Client: My target is an Actinomycetes protein containing an antitoxin Xre/MbcA/ParS-like toxin-binding domain. The site spans helices and the loop between them, and the binder is an antibody Fv.

Target sequence: MTDTAMDRTSAGKTSASGKHREKPARGEDVGPKLLPMKVRAAASAVGGQANLAEWVGVARSQPTRWAAGETEPSTAVARAVTDLEFIASRARMVWSDSVLPDWLNGHNAFLDGATPLEMIRQGRTSEVLDAITGDEAGVYA

Starting design: VH: QVQLVQSGAEVKKPGASVKVSCKAFGYTFTRHAMHWVRQAPGQGLEWVGWINPRSGSTNYAQKFQGRVTMTRDTSISTAYMELSRLRSDDTAVYYCARIRQPAMPSTIWGQGTMVTVSS VL: DIQMTQSPSSVSASVGDRVTIACRASESVSSFLNWYQQRPGKAPQLLIYAASSLRSGVPSRFSGSGSGTDFTLTINSLQPEDFATYYCQQGYSTSYTFGGGTKLEIK

Folding the sequences together gives this model.
Amino acid sequence: MTDTAMDRTSAGKTSASGKHREKPARGEDVGPKLLPMKVRAAASAVGGQANLAEWVGVARSQPTRWAAGETEPSTAVARAVTDLEFIASRARMVWSDSVLPDWLNGHNAFLDGATPLEMIRQGRTSEVLDAITGDEAGVYA
Amino acid sequence: QVQLVQSGAEVKKPGASVKVSCKAFGYTFTRHAMHWVRQAPGQGLEWVGWINPRSGSTNYAQKFQGRVTMTRDTSISTAYMELSRLRSDDTAVYYCARIRQPAMPSTIWGQGTMVTVSS
Amino acid sequence: DIQMTQSPSSVSASVGDRVTIACRASESVSSFLNWYQQRPGKAPQLLIYAASSLRSGVPSRFSGSGSGTDFTLTINSLQPEDFATYYCQQGYSTSYTFGGGTKLEIK
Repeated sequence: MTDTAMDRTSAGKTSASGKHREKPARGEDVGPKLLPMKVRAAASAVGGQANLAEWVGVARSQPTRWAAGETEPSTAVARAVTDLEFIASRARMVWSDSVLPDWLNGHNAFLDGATPLEMIRQGRTSEVLDAITGDEAGVYA
Repeated sequence: QVQLVQSGAEVKKPGASVKVSCKAFGYTFTRHAMHWVRQAPGQGLEWVGWINPRSGSTNYAQKFQGRVTMTRDTSISTAYMELSRLRSDDTAVYYCARIRQPAMPSTIWGQGTMVTVSS
Repeated sequence: DIQMTQSPSSVSASVGDRVTIACRASESVSSFLNWYQQRPGKAPQLLIYAASSLRSGVPSRFSGSGSGTDFTLTINSLQPEDFATYYCQQGYSTSYTFGGGTKLEIK
């Protein structure tokens, strides 16, 4: 995967003198590099790349472009996708791949009626992890 | 091992209230939502509502809004359902149940509490 | 609230028969559909979750299918112990809804 989208810096800085590391013009693409495998795993967990794009509010083409290194997501989107991949990896210890998208999209009384995807998007991923571990204990107890 | 044990049968007059208890054993009470479901004699299952024991948050079926109150006491792992202004058509077996989100493979049901409302 | 309609309300069948029970939602519930079996005098028991996944220990003669609004429970070789009432239940919304039930009587 190439990072051809890593790039653009603070706008308008034109330096005719010394060289310095160009700062991004804004916070775009500054976050950690999003590993292609994490993008693919997150997309699989929600039933496809179109669903992943919809969930984080980006164009349908963006997850593929992230995986190819053509663009980088914002810091907030990168965190959300990373957190989704983390939750998906934990949930697969409990559920099959065919059930996981349904669980992530289902309203959950333990989450006060929110869906796991809503909670992850809001950065409340630890509560989603608690929902998984509680379910694990119930299944095995 | 894992089980839900409910309070005993109740006979009430119209206009009264009833409070049914459900004690959880064998699992961490606060990590699972608790549902209440009733079944009138010879009839189908009817969802009443859920409570999240961790937060105390509740959600009730529209039919019961204003007449049902679900609470819990986490120190004794017990959920409660109180139904007020009882009518004869509230006669039913009331179950507590640990019903997981539909994508989940398990449920646990209490034994049921018969509530009879008659003059 | 999402309405769940089951049919038939009752069915009489012989051991060995194939029985099909239908459940229809008033709006899409995706695959958020459970099937329960209730024997006389007992609490309901989960049979199928997520429309088509069998709970551990449920015999393979039971199967579920469907998504969206139309769902089916099938019993392929009816056994005497299958005499029970069957309920579908949606959990798509924050409020759950059960179907009206299908009573299966064994001849």

Consultant: All structures and binding effects here are computed, not measured. HC and LC mark the antibody's heavy and light chains, each numbered sequentially, and residues without either label are the target's. Initially, CDR-H2 meets the target loop from A109 to G113, CDR-H3 reaches W95, W103 and D135, and the light chain lies against D102, G106 and H107.

Client: What does HC W50→L in CDR-H2 do?

Consultant: Predicted binding is reduced, so the starting design remains the current lead. Tryptophan rests against A109, D112 and G113, whereas leucine reaches only A109. Other contacts go too, including the hydrogen bond from HC R31 to T133. The broad ring probably covers this loop as a smaller side chain cannot.

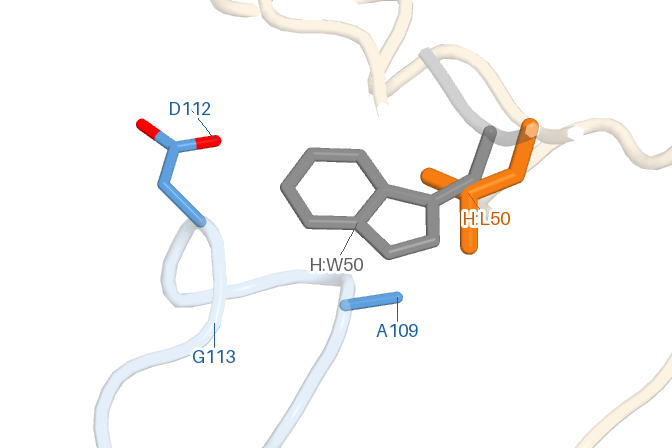
HC W50→L, with the old side chain in gray, the new one in orange and target residues A109, D112 and G113 in blue. In every panel, a dashed line is a polar contact in that particular model; a bond that most other predictions lack is treated as absent in the text.

Client: And HC I99→F in CDR-H3, with LC T94→R in CDR-L3?

Consultant: This variant is computed to be favorable and becomes the current lead. Neither side chain at HC 99 touches the target consistently, and LC R94 lies against H107 and G113 as threonine did. HC M104 gains contact with V94, but the contacts don't reveal which mutation helps.

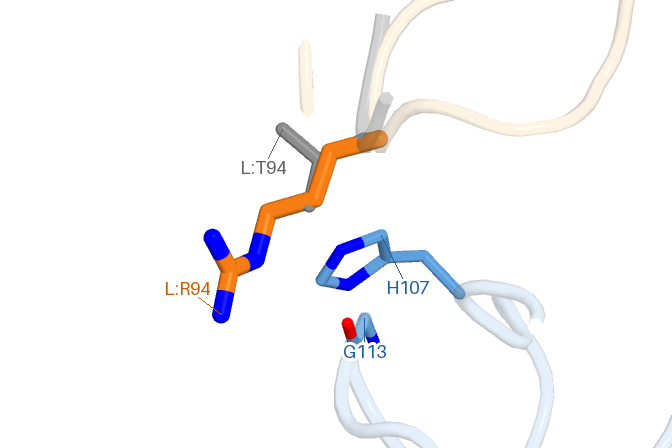
LC T94→R beside target residues H107 and G113.

Client: How about HC S55→Y in CDR-H2, plus LC R94→Q?

Consultant: Predicted binding is greatly reduced, and neither is kept. HC 55 trades its hydrogen bond with D112 for one with E127, while HC R54 loses its bond to the F110 backbone. LC Q94 adds hydrogen bonds to H107 and the G113 backbone. Disturbing CDR-H2 or removing the arginine may outweigh the new bonds.

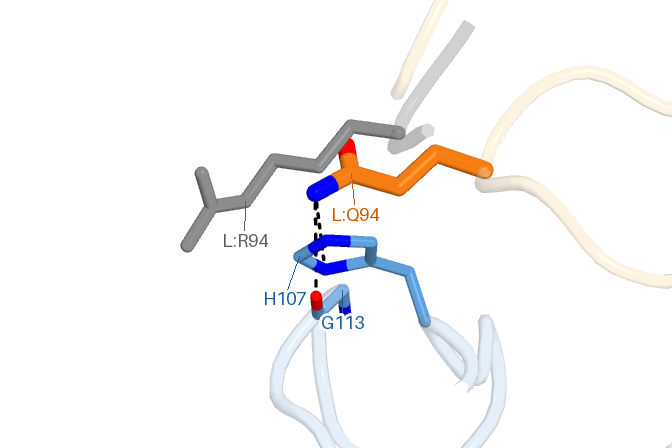
LC R94→Q with target residues H107 and G113.

Client: What happens with HC N52→F in CDR-H2?

Consultant: It is computed to be strongly unfavorable and is dropped. Asparagine nestles against F110 and hydrogen-bonds to both its backbone and D112. The variant cannot be placed reliably, so its contacts are unknown, but phenylalanine cannot supply those bonds and may be too bulky.

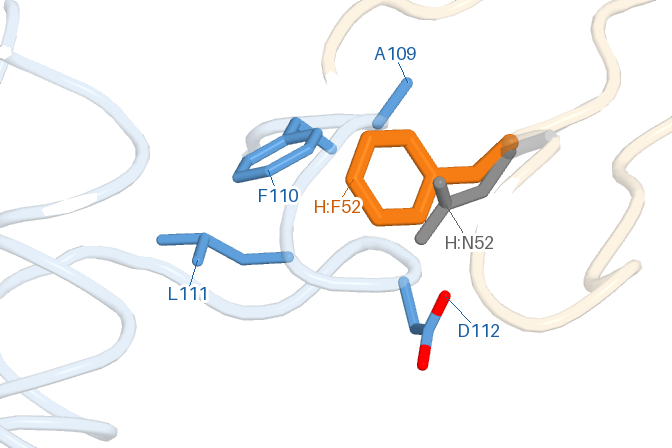
HC N52→F, overlaid on the earlier design's pose, near target residues A109, F110, L111 and D112.

Client: Consider HC R100→S in CDR-H3 and LC S30→R in CDR-L1.

Consultant: Predicted binding is improved, and both join the current lead. HC 100 gives up its salt bridge to D135, while LC 30 goes from a hydrogen bond with D102 to a salt bridge, also pressing against D102 and N105. HC M104 picks up V139. The new charge pair plausibly helps, though the two mutations aren't separated here.

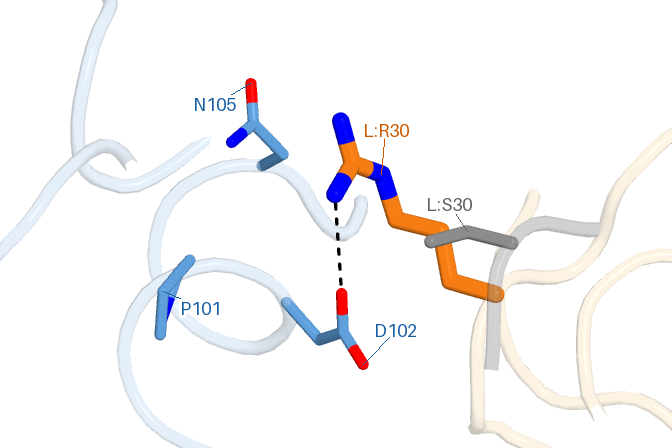
LC S30→R beside target residues P101, D102 and N105.

Client: What of LC G91→R and LC S93→K, both in CDR-L3?

Consultant: Together they reduce predicted binding, so the current lead stands. Both positions only graze H107, before and after. LC Y96 gains a hydrogen bond to the H107 backbone, but LC R30 loses its close fit against D102. The added positive charges find no acidic partner, which may explain the cost.

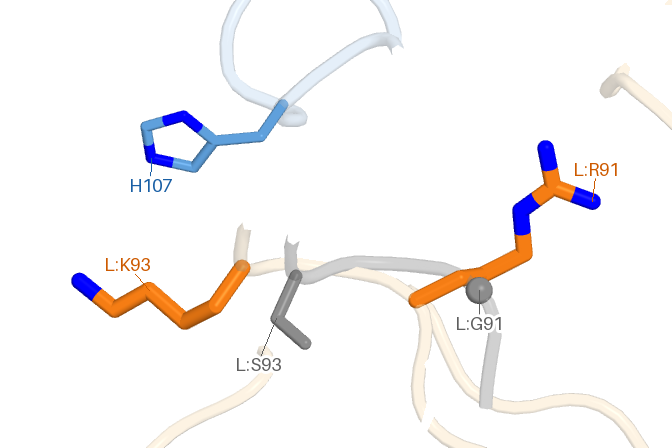
LC G91→R and LC S93→K near target residue H107.

Client: And HC W50→V with LC Y92→K in CDR-L3?

Consultant: Predicted binding is sharply reduced, and both are discarded. Valine, like leucine, retains only A109. LC Y92 lay against G106 and shared a backbone-to-backbone hydrogen bond with H107, whereas lysine merely brushes H107. LC R94 also loses a bond to the D112 backbone. Both chains seem to loosen their hold on the loop.

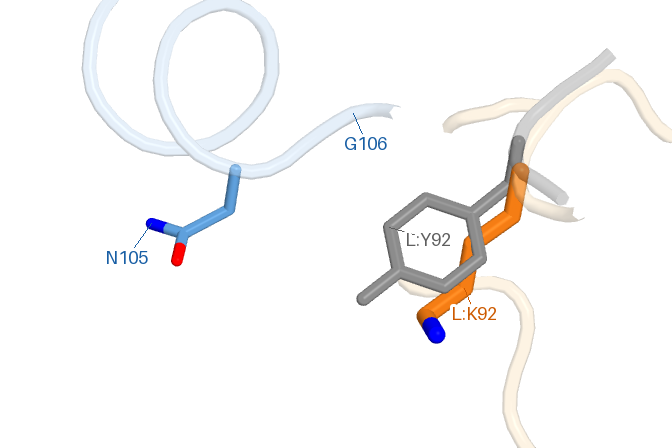
LC Y92→K beside target residues N105 and G106.

Client: What if LC R30→S accompanies LC R94→S?

Consultant: That is computed to be unfavorable, so both arginines stay. LC S30 hydrogen-bonds to D102 but lacks the salt bridge and the N105 contact. LC S94 keeps H107 while losing G113 and the bond to the D112 backbone. Arginine's reach or charge probably matters at one position or both.

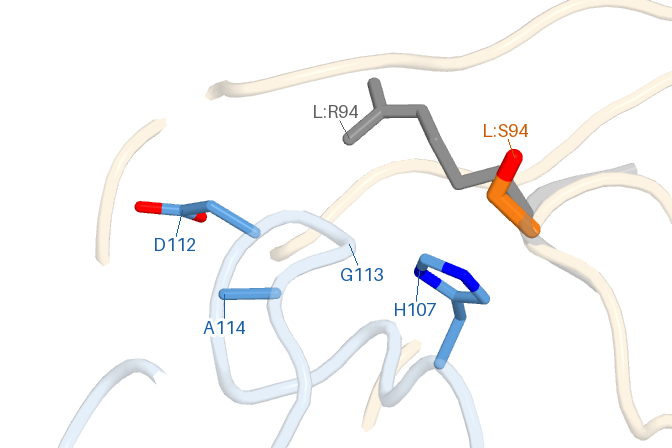
LC R94→S with target residues H107, D112, G113 and A114.

Client: How does HC A33→F in CDR-H1 fare with LC R30→T?

Consultant: Predicted binding is much reduced, and neither carries forward. Phenylalanine touches N108 as well as alanine's partner A109, but the antibody shifts and HC W50 comes away from A109, D112 and G113. LC T30 has no lasting contact to replace the salt bridge. The added ring may crowd the tryptophan off the loop.

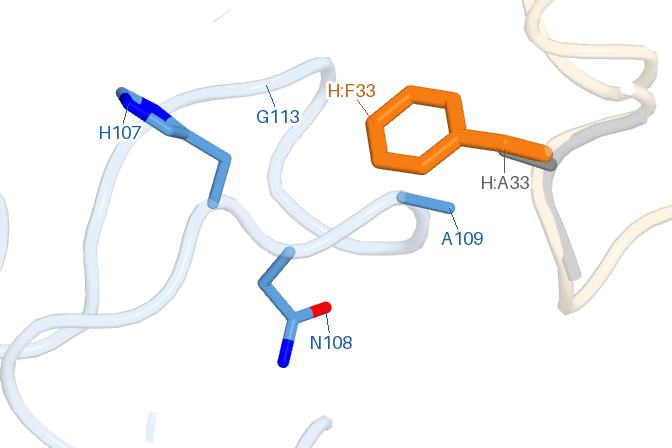
HC A33→F, with the old binder overlaid on the new pose, near target residues H107, N108, A109 and G113.

Client: What about HC W50→M, paired with LC S31→N in CDR-L1?

Consultant: The pair is computed to be highly unfavorable and is set aside. In the current lead, HC W50 covers the loop and LC S31 hydrogen-bonds to D102 through both backbone and side chain. No dependable arrangement emerges for the variant, so blaming the lost ring is only an inference, though it fits the leucine and valine results.

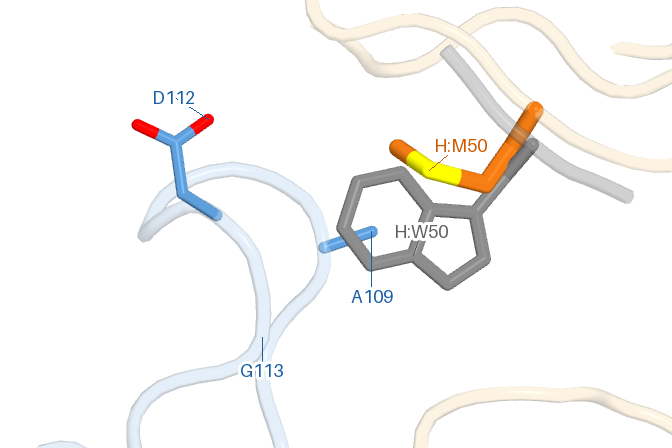
HC W50→M with target residues A109, D112 and G113.

Client: And LC R30→Y alone?

Consultant: Predicted binding is reduced, so arginine remains. Tyrosine only skims D102, without the salt bridge or the N105 contact. This single mutation suggests that size is not enough here, and that a positive charge facing the aspartate matters.

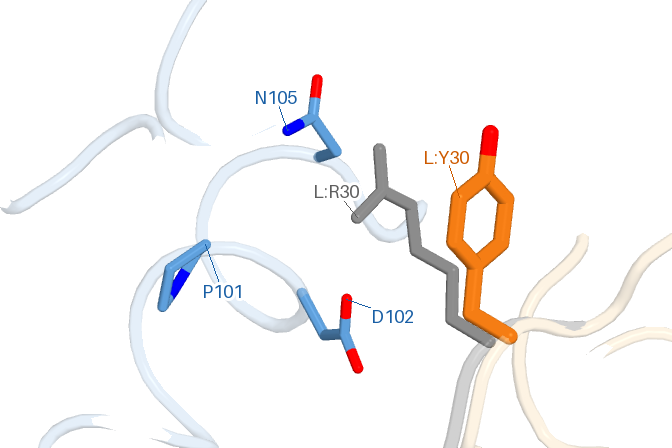
LC R30→Y near target residues P101, D102 and N105.

Client: What comes of HC S55→I together with HC A103→E in CDR-H3?

Consultant: A large reduction in predicted binding leaves the current lead in place. HC S55 hydrogen-bonded to D112, and HC A103 lightly touched W95. The variant's placement is too uncertain to assign contacts. Isoleucine lacks serine's hydroxyl, and glutamate would bring charge near a partly hydrophobic surface, so either could be responsible.

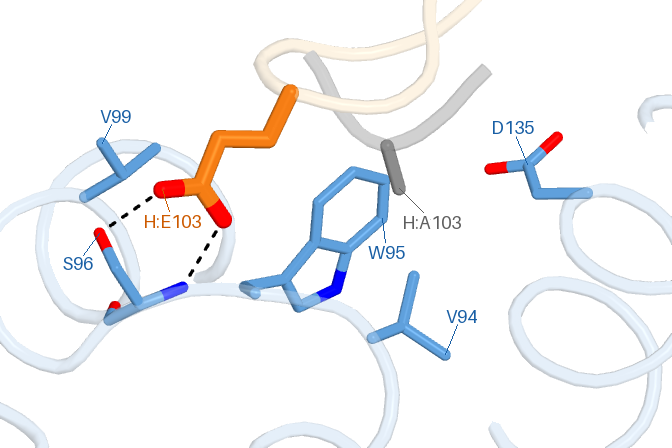
HC A103→E with target residues V94, W95, S96, V99 and D135.

Client: What is the effect of LC S93→H?

Consultant: Predicted binding is essentially unchanged, and serine stays. Either residue makes only glancing contact with H107. LC R30 loses contact with N105, and LC F32 with G106, apparently at little net cost.

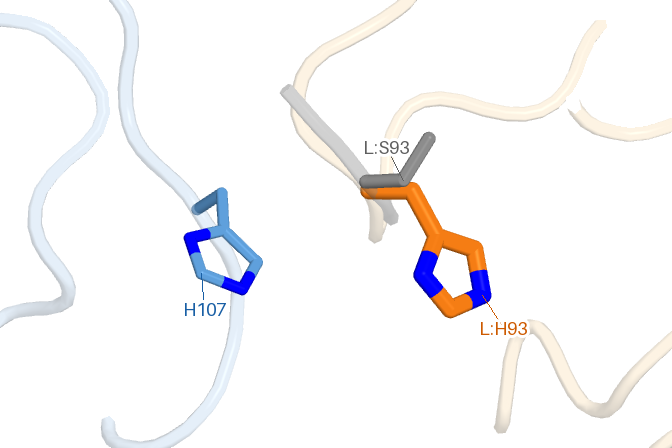
LC S93→H beside target residue H107.

Client: How about HC P102→M in CDR-H3?

Consultant: It is computed to be roughly neutral and isn't adopted. Proline scarcely reaches W95 and V99, while methionine settles against V99, D102 and W103, and HC R31 gains a salt bridge to D130. The contacts don't explain why this brings no benefit.

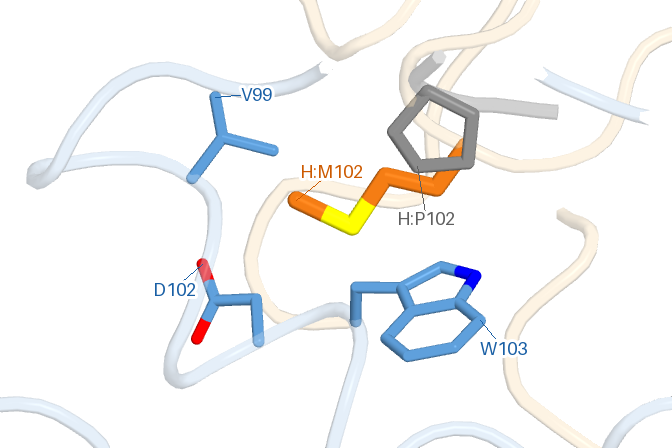
HC P102→M with target residues V99, D102 and W103.

Client: And HC A103→L?

Consultant: Predicted binding is improved, making this variant the current lead. Where alanine just brushed W95, leucine fits against V99, D102 and W103, and its backbone hydrogen-bonds to W95. HC Q101 gains contact with W95 and hydrogen bonds to W103 and N108, while HC M104 leaves D135. Leucine probably suits the valine and tryptophan surfaces and helps seat the rest of CDR-H3.

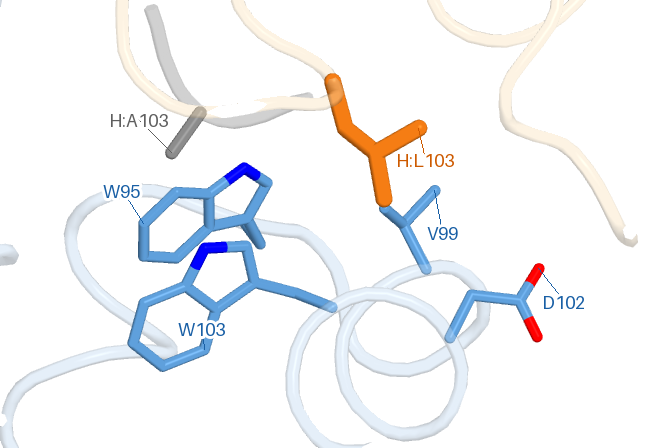
HC A103→L, with the old binder overlaid on the new pose, near target residues W95, V99, D102 and W103.

Client: Which design is best overall?

Consultant: That one, carrying HC I99→F, HC R100→S, HC A103→L, LC S30→R and LC T94→R. Its predicted binding is greatly improved over the start, and its interface is modelled with confidence.

Final design: VH: QVQLVQSGAEVKKPGASVKVSCKAFGYTFTRHAMHWVRQAPGQGLEWVGWINPRSGSTNYAQKFQGRVTMTRDTSISTAYMELSRLRSDDTAVYYCARFSQPLMPSTIWGQGTMVTVSS VL: DIQMTQSPSSVSASVGDRVTIACRASESVRSFLNWYQQRPGKAPQLLIYAASSLRSGVPSRFSGSGSGTDFTLTINSLQPEDFATYYCQQGYSRSYTFGGGTKLEIK

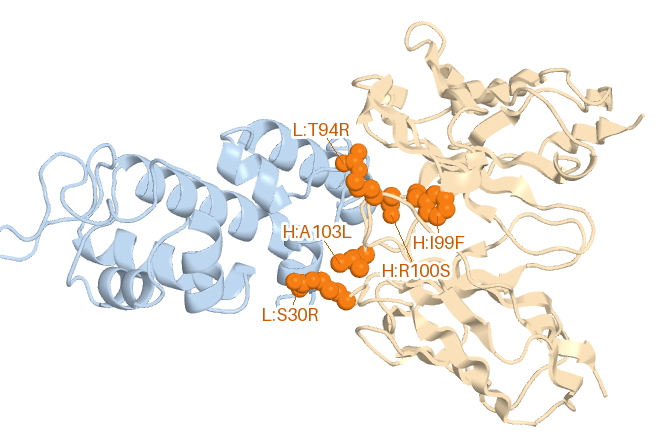
The whole final complex, with the target in pale blue, the binder in pale orange and side chains that differ from the start as orange spheres.

Client: So what does this target want from a binder?

Consultant: Along the loop from A109 to G113, the predictions favor a broad aromatic at HC W50 and a compact hydrogen-bonding residue at HC N52, each supported by a single mutation. Small HC A33 and polar HC S55 also appear to suit the loop, as do LC Y92 and LC R94 around H107, though that evidence comes from paired mutations.

At D102, they favor the positive charge of LC R30, with LC S31 hydrogen-bonding alongside. Around W95, V99 and W103, they favor hydrophobic HC L103, with HC Q101 supplying hydrogen bonds and HC M104 covering V94 and W95.

The predictions argue against shrinking HC 50, putting bulky side chains at HC 52 and possibly HC 33 or HC 55, removing the charge at LC 30, or adding unpartnered charges at LC 91 and LC 93 together. Extra contacts alone do not ensure better predicted binding, especially when existing ones are lost.